Redesigning a minibinder against a sigma24 factor

The starting design was a 70-residue helical minibinder that lay with its first helix against an actinomycete RNA polymerase sigma24 factor.

Target sequence: MTFESFVAEQGQSLLRLAFVLSGNRQHAEDLTQSALVDAYRHWSKVVAARSPEAYVRRMLINAHLSWRRRRWTTERPAELGESTAETVRDPSDALVERENLRTLLAGLAPRARTVLVLRYYVDLDDAAIAEAMGVTESSVRATASRALASLRRSATLTRLEETR

Starting binder: SLTNAFDDAQMQAFLALAAGVPPEERQVVIERLQRMERRLEDALAADPGDEDVQWQLSETRTLRRRLRAA

Modelled complex:
């Protein structure tokens, strides 16, 4: 496996992970680039891993967590990603829905978004999340509970109400 | 619990839709939702008047259809 073939095969998956972690596209591209640079610098170690994909994914998560440790309390939700003032009249329903979900995700506080992504997208258990984030498991559970409640209030999860 | 399993499946589907995951990853989530649907159907068969389970089953079916349409 070459680095170039890995990027061709896994680059979009890494970008999607970075996007759900960061809540905005510019930061997601920066995280992905940082993780790929680190993977290139340590390529012999990456290919020796049981799963090079999982190894680089962990490098990306660790880069995100390291950056956030310095900025947990000072970073606002991704308000700068609101340059979509233009109402795009023609997107398919699936494209419009995805943008709405991305907006709700970006509206979560960075800690809350990180907990949900690690728990439900990356599928880490709460002990692993707590260790990675340097917090208690109780804090992980409380943060997840509040984040889920916040999303339900935003009506996106309840917009499945074609049920009545 | 059943409610915890439903909450997990709902959040997994939400993040898959938001991320725009490719068809093979969408199919994995669809299969998880189908398993959740079967669990909810079994619970409803045991207690047909359970309005929480009725709602959860309807929500799970809607998420599966949205993933198929994406």
């Amino acid at each position: 496996m070459t680095f170039e073939s890995f990027v061709a095969e896994q680059g979009q998956s890494l970008l999607r992970l970075a996007f759900v972690l960061s809540g905005n596209r510019q930061h997601a591209e920066d995280l992905t680039q940082s993780a790929l640079v680190d993977a290139y610098r340590h390529w012999s170690k990456v290919v020796a891993a049981r799963s090079p994909e999982a190894y680089v994914r962990r490098m990306l998560i660790n880069a995100h967590l390291s950056w956030r440790r310095r900025r947990w309390t000072t970073e606002r939700p991704a308000e700068l990603g609101e340059s979509t003032a233009e109402t795009v009249r023609d997107p398919s329903d699936a494209l419009v829905e995805r943008e709405n979900l991305r907006t709700l995700l970006a509206g979560l506080a960075p800690r809350a978004r990180t907990v949900l992504v690690l728990r439900y997208y990356v599928d880490l258990d709460d002990a692993a999340i707590a260790e990675a984030m340097g917090v208690t498991e109780s804090s992980v559970r409380a943060t997840a509970s509040r984040a889920l409640a916040s999303l339900r209030r935003s009506a996106t999860l309840t917009r499945l109400e074609e049920t009545r | 619990s059943l409610t915890n399993a439903f909450d997990d499946a709902q959040m997994q589907a939400f993040l898959a839709l938001a991320a725009g995951v490719p068809p093979e990853e969408r199919q994995v989530v669809i299969e998880r939702l189908q398993r959740m649907e079967r669990r909810l159907e079994d619970a409803l068969a045991a207690d047909p008047g359970d309005e929480d389970v009725q709602w959860q089953l309807s929500e799970t079916r809607t998420l599966r259809r949205r993933l198929r349409a994406a």

Binder M11, F14, L15, L17 and A18 rested on a hydrophobic surface that included target L101, L105, Y120, Y121, L148 and L151. Binder D7 formed a salt bridge with target R152, and R66, on helix 3, formed another with target E97. All structures and effects here were computed, and binding was never measured. Each round changed the template, meaning the best binder so far, and was compared with it.

1. G20L and E59V came first. Loop residue G20 had grazed target R16 and R98, while E59 on helix 3 had no persistent contact. Predicted affinity decreased, and the variant could not be placed reliably. The loop may have needed glycine's flexibility, though the paired changes left the cause open.

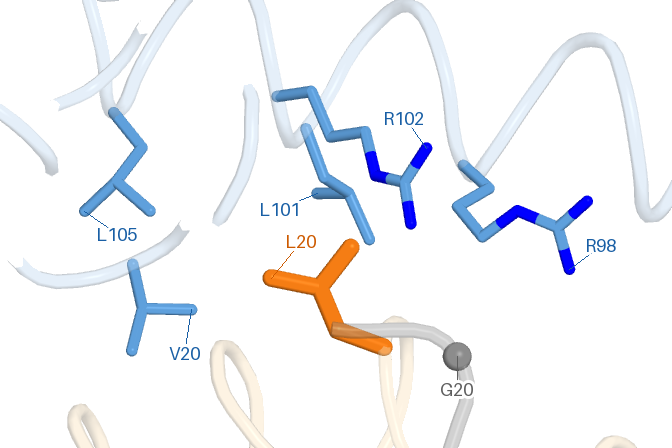
G20L overlaid on the template's pose near target R98 and R102, with the old side chain gray, the new one orange and target residues blue. Here and below, any dashes link polar atoms that lie close in one sampled model; only those that persist from model to model count as bonds in the text.

2. Q10Y, Q12M and A19E all fell on helix 1. Q10 had hydrogen-bonded to target R152, Q12 had leaned on target Y120, and A19 had touched target R16 and Y121. The trio decreased predicted affinity and left the pose uncertain. Glutamate may have been too large for alanine's place, even beside an arginine.

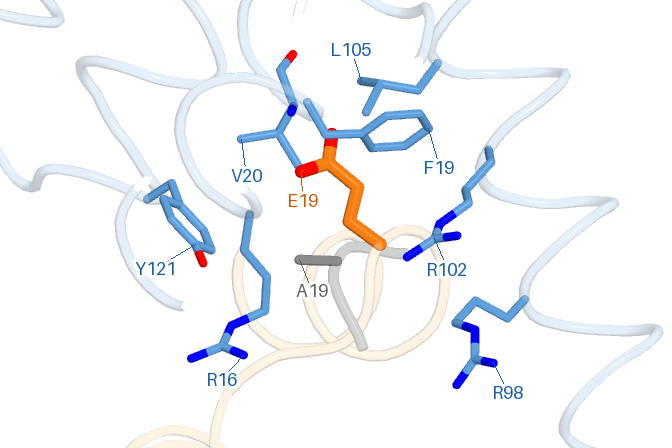
A19E overlaid on the template's pose, with target R16 and Y121.

3. Q10R replaced that same hydrogen-bonding glutamine, and M11F replaced a methionine nestled among target L116, Y120, L148 and L151. Predicted affinity increased, making this the template. R10 only brushed target L151, R152 and A155. F11 kept methionine's partners except L116, and binder F14 lost target L151. These contacts did not explain the gain.

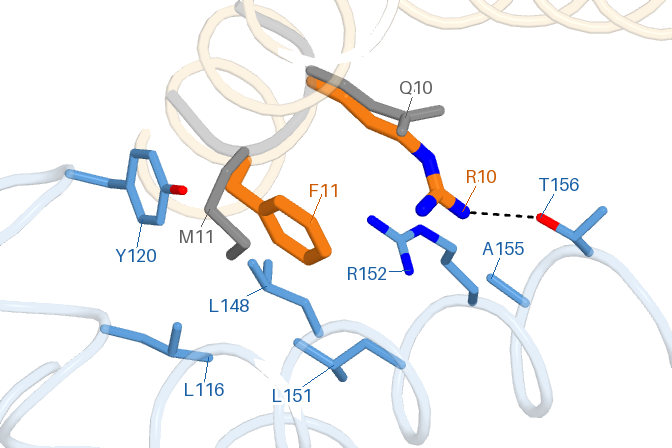
M11F and Q10R with target Y120, L148, L151 and R152.

4. L17D, E25W and A69V touched all three helices. L17 had covered target L101, E25 on helix 2 had skimmed target R16, and A69 on helix 3 had no regular partner. Predicted affinity decreased sharply, with no dependable pose. A carboxylate against leucine was one plausible cost.

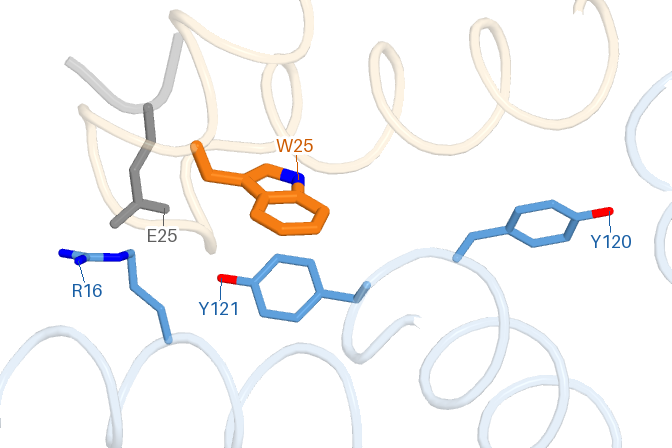
E25W overlaid on the template's pose, with target R16, Y120 and Y121.

5. E25A and A69V revisited those two peripheral positions, leaving L17 alone. Again there was a large decrease in predicted affinity, and the placement was unresolved. Their sparse contacts offered little explanation, but round 4 could no longer be blamed simply on L17D.

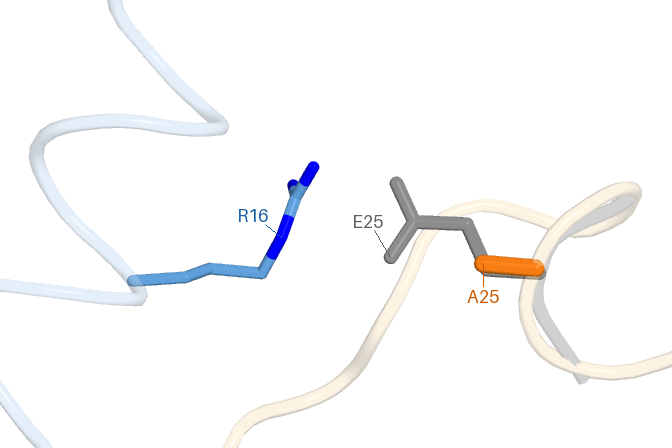
E25A overlaid on the template's pose beside target R16.

6. R10E reversed a charge lying loosely by target R152, and L15D replaced a leucine seated among target L105, V117, Y120 and Y121. Predicted affinity decreased steeply, and no convincing complex emerged. Burying aspartate there would probably cost its hydration while sacrificing leucine's packing.

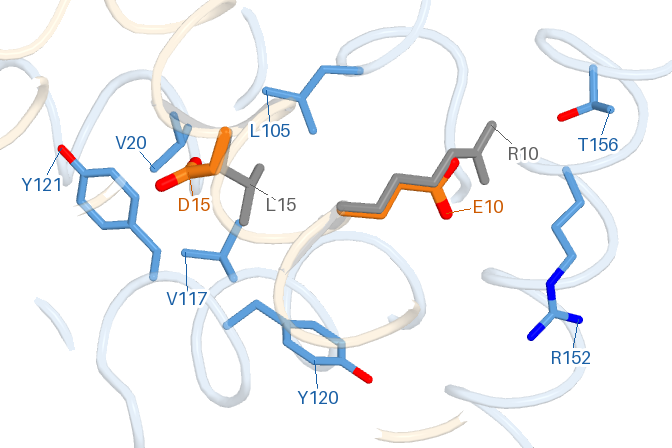
L15D and R10E overlaid on the template's pose, with target V117, Y120, Y121 and R152.

7. A19K and P22Y altered the end of helix 1 and the following loop. Both old residues had touched target R16, and A19 also met target Y121. The result was a decrease in predicted affinity and an ill-defined pose. As with glutamate earlier, a long side chain may have crowded position 19, although losing proline could also have mattered.

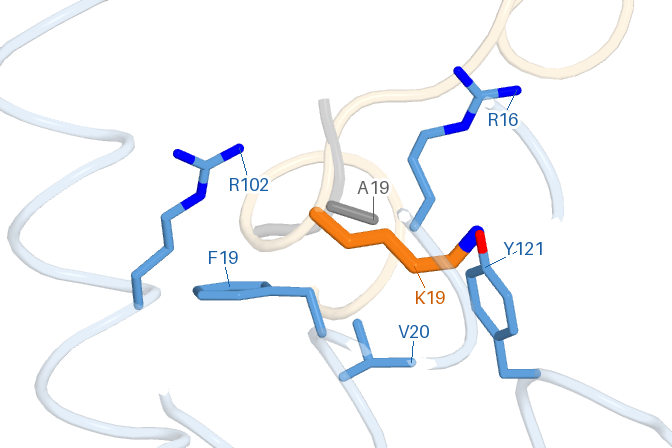
A19K overlaid on the template's pose, with target R16 and Y121.

8. R10E was combined with A18I and R66E. R10 had lightly touched target L151, R152 and A155; A18 had met target L101 and hydrogen-bonded through its backbone to target R102; R66 had paired with target E97. Predicted affinity decreased greatly, leaving no trustworthy pose. E66 would presumably repel that glutamate, and β-branched isoleucine may have fitted the helix poorly.

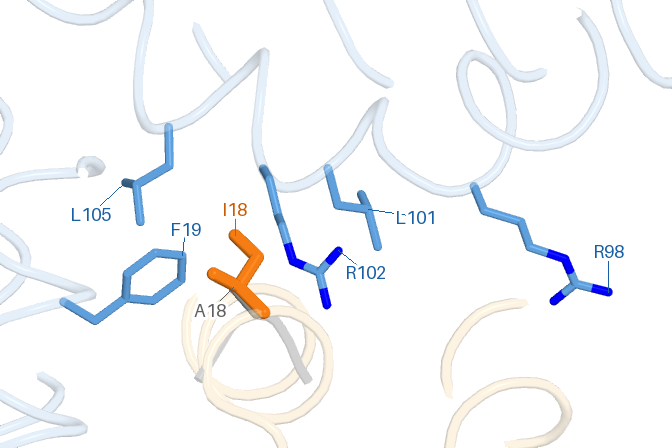
A18I with target L101, R102 and L105.

9. L17A, A19P and G20A changed neighbors that had contacted, respectively, target L101, target R16 and Y121, and, faintly, target R16 and R98. A large decrease in predicted affinity followed, and the binder's position became uncertain. Proline lacks the amide hydrogen that helices use and may have distorted helix 1, while alanine would cover less of target L101.

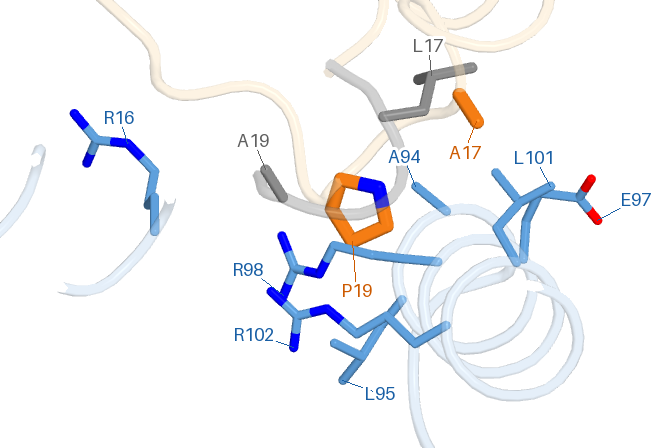
A19P and L17A overlaid on the template's pose, with target R16, R98 and L101.

10. Q12E and E59D came next. In this template Q12 only grazed target Y120, and E59 formed a salt bridge with target R159. Predicted affinity decreased, without a well-defined complex. The shorter aspartate might have missed the arginine, or negative charge might have been unwelcome at position 12.

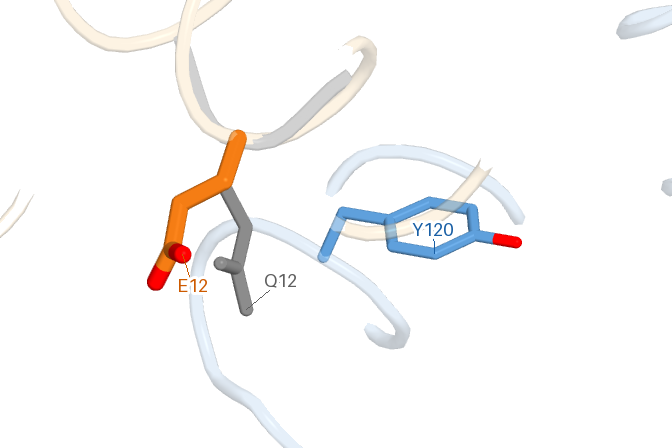
Q12E overlaid on the template's pose beside target Y120.

11. F11M restored the methionine, alongside Q12K and A18L. F11 had lain against target Y120, L148 and L151, Q12 at the fringe of target Y120, and A18 by target L101 and R102. Predicted affinity increased greatly, and this became the template. M11 regained target L116, K12 lay along target Y120 and formed a salt bridge with target D123, and L18 reached target F19, V20, L101, R102 and L105. Binder D7 gained target L148 and E59 a hydrogen bond to target T156, while D8 lost its hydrogen bond to target Y120. Fuller hydrophobic packing and the new charge pair probably helped, though their shares could not be separated.

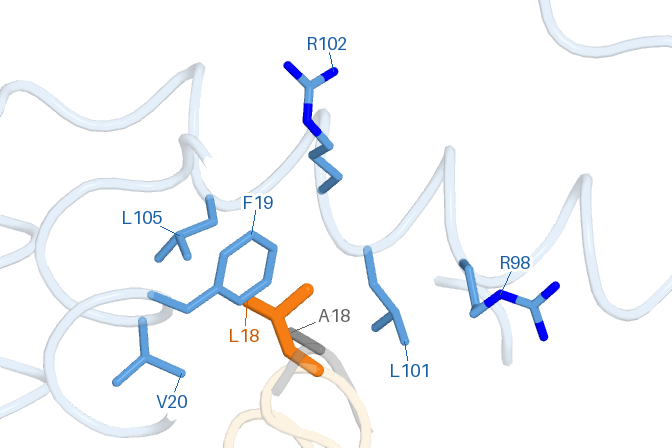
A18L with target F19, V20, L101, R102 and L105.

12. F14V trimmed a ring that had touched target L101 and L104. R66Q replaced an arginine that paired with target E97 and both packed against and hydrogen-bonded to target L157. Predicted affinity increased, and both changes were carried forward. V14 retained target L101, Q66 lay against target E97 with a hydrogen bond, and binder L18 lost target L105. The leaner contacts gave no clear reason, but neither the ring nor the salt bridge was essential.

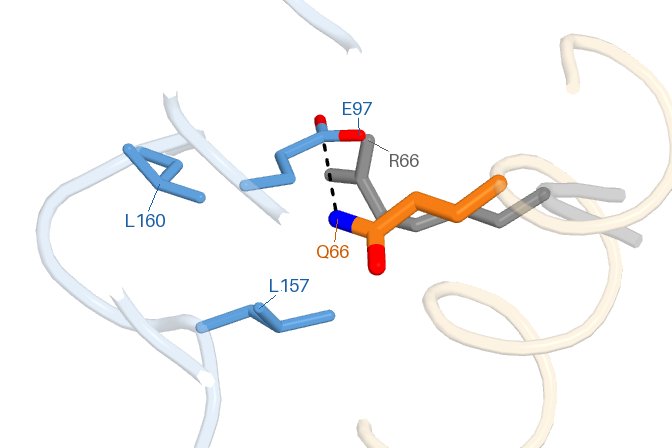
R66Q with target E97, L157 and L160.

13. D8T and E59D changed an aspartate resting on target Y120 and a glutamate hydrogen-bonded to the side chain and backbone of target T156. Predicted affinity was essentially unchanged, so the template stayed. T8 kept the tyrosine contact, while D59 merely skimmed target T156 and L157. Binder K12 gained a hydrogen bond to the target Y120 backbone, and P22 lost target R16. Either these contacts mattered little or gains offset losses.

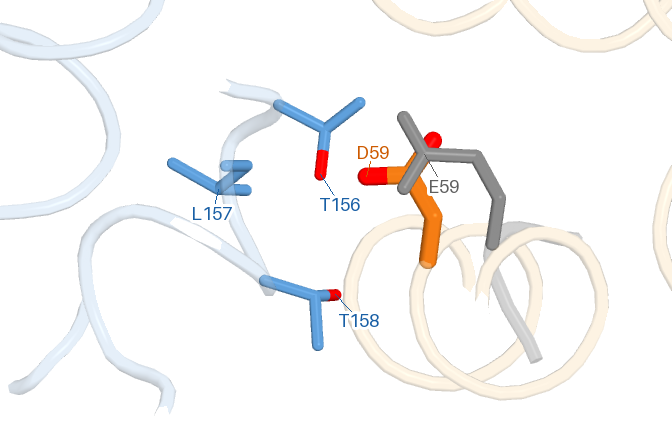
E59D with target T156, L157 and T158.

14. P22M and L63F replaced the loop proline against target R16 and a helix 3 leucine against target L157. Predicted affinity decreased markedly. The binder shifted: M22 hardly reached target R16, and F63 had no lasting partner. Binder A19 lost target R16 and V21 lost target Y121, although E25 gained a salt bridge with target R16. A looser loop or the bulkier ring may have unseated the interface.

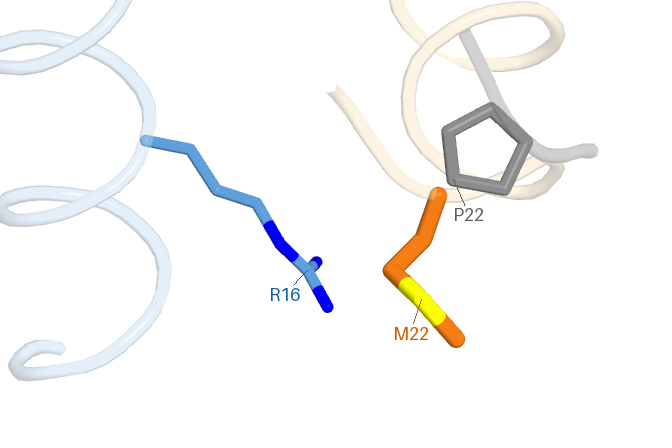
P22M beside target R16, with the old binder overlaid on the new pose.

15. M11F, L18N and Q66E were tried together. M11 had sat among target L116, Y120, L148 and L151; L18 against target F19, V20 and R102, its backbone hydrogen-bonded to target R98; and Q66 against target E97. Predicted affinity decreased heavily, and no pose was credible. Since F11 had been accommodated before, the likelier causes were polar asparagine in a hydrophobic site and glutamate facing glutamate.

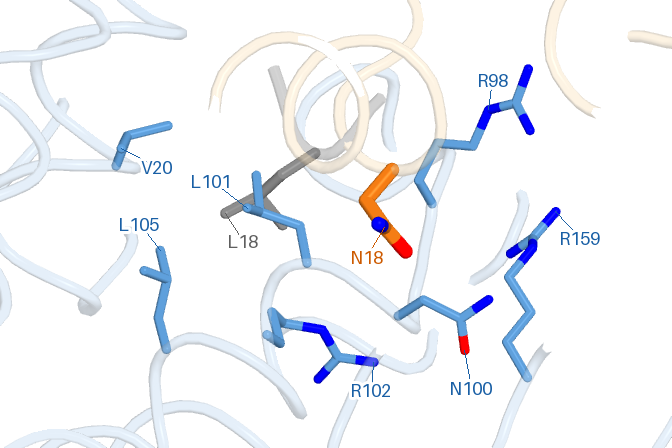
L18N with target V20, R98, L101 and R102.

16. L17I and E59L replaced the leucine on target L101 and the glutamate bonded to target T156. The decrease in predicted affinity was large. I17 kept target L101 and added a backbone hydrogen bond to target R98, L59 touched target L157, and binder L18 regained target L105. However, the hydrogen bonds from position 59 were gone, as was one from binder R10 to the target L151 backbone. Because D59 had been tolerated in round 13, losing polarity there, or adding β-branching at 17, seemed likelier causes than losing those particular glutamate bonds.

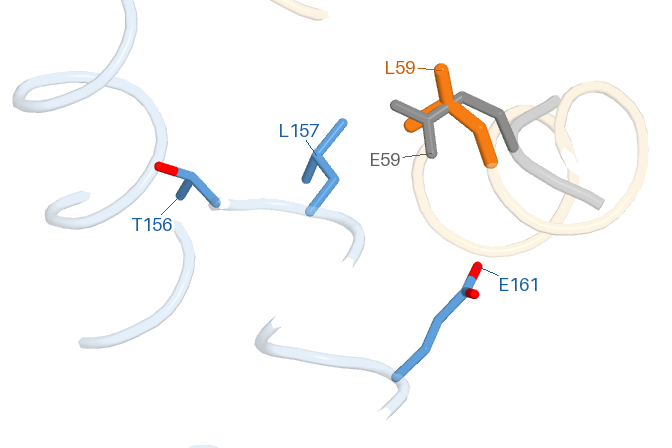
E59L with target T156, L157 and E161.

The best design was therefore the one from round 12, carrying Q10R, Q12K, F14V, A18L and R66Q. Its predicted affinity was far above the starting design's, and its interface was modelled with confidence.

Final binder: SLTNAFDDARMKAVLALLAGVPPEERQVVIERLQRMERRLEDALAADPGDEDVQWQLSETRTLRRQLRAA

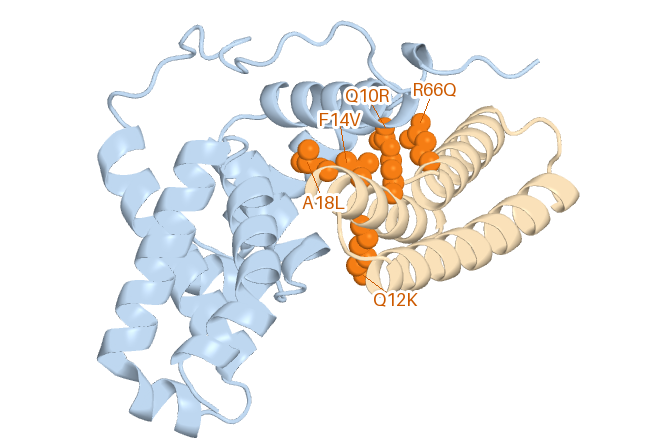
The final complex, with the target pale blue, the binder pale orange and side chains that differ from the start as orange spheres.

The predictions favored a hydrophobic face on binder helix 1: methionine at 11 among target L116, Y120, L148 and L151, leucine at 15 against target V117, Y120 and Y121, and leucine at 18 reaching target F19 and V20. Valine at 14 and leucine at 17 covered target L101. Small A19 and the G20 and P22 of the loop were best left alone.

Around that face, the favored binder residues were polar: D7 for target R152, R10 for target S154 and T156, K12 for target D123, an acid at 59 near target T156, and Q66 for target E97. Binder L63 added packing against target L157. The predictions argued against polar residues at 15, 17 or 18, glutamate at 10, 12 or 66, long side chains or proline at 19, and hydrophobic ones at 59. Every change came with others, so these preferences remained inferences from combinations.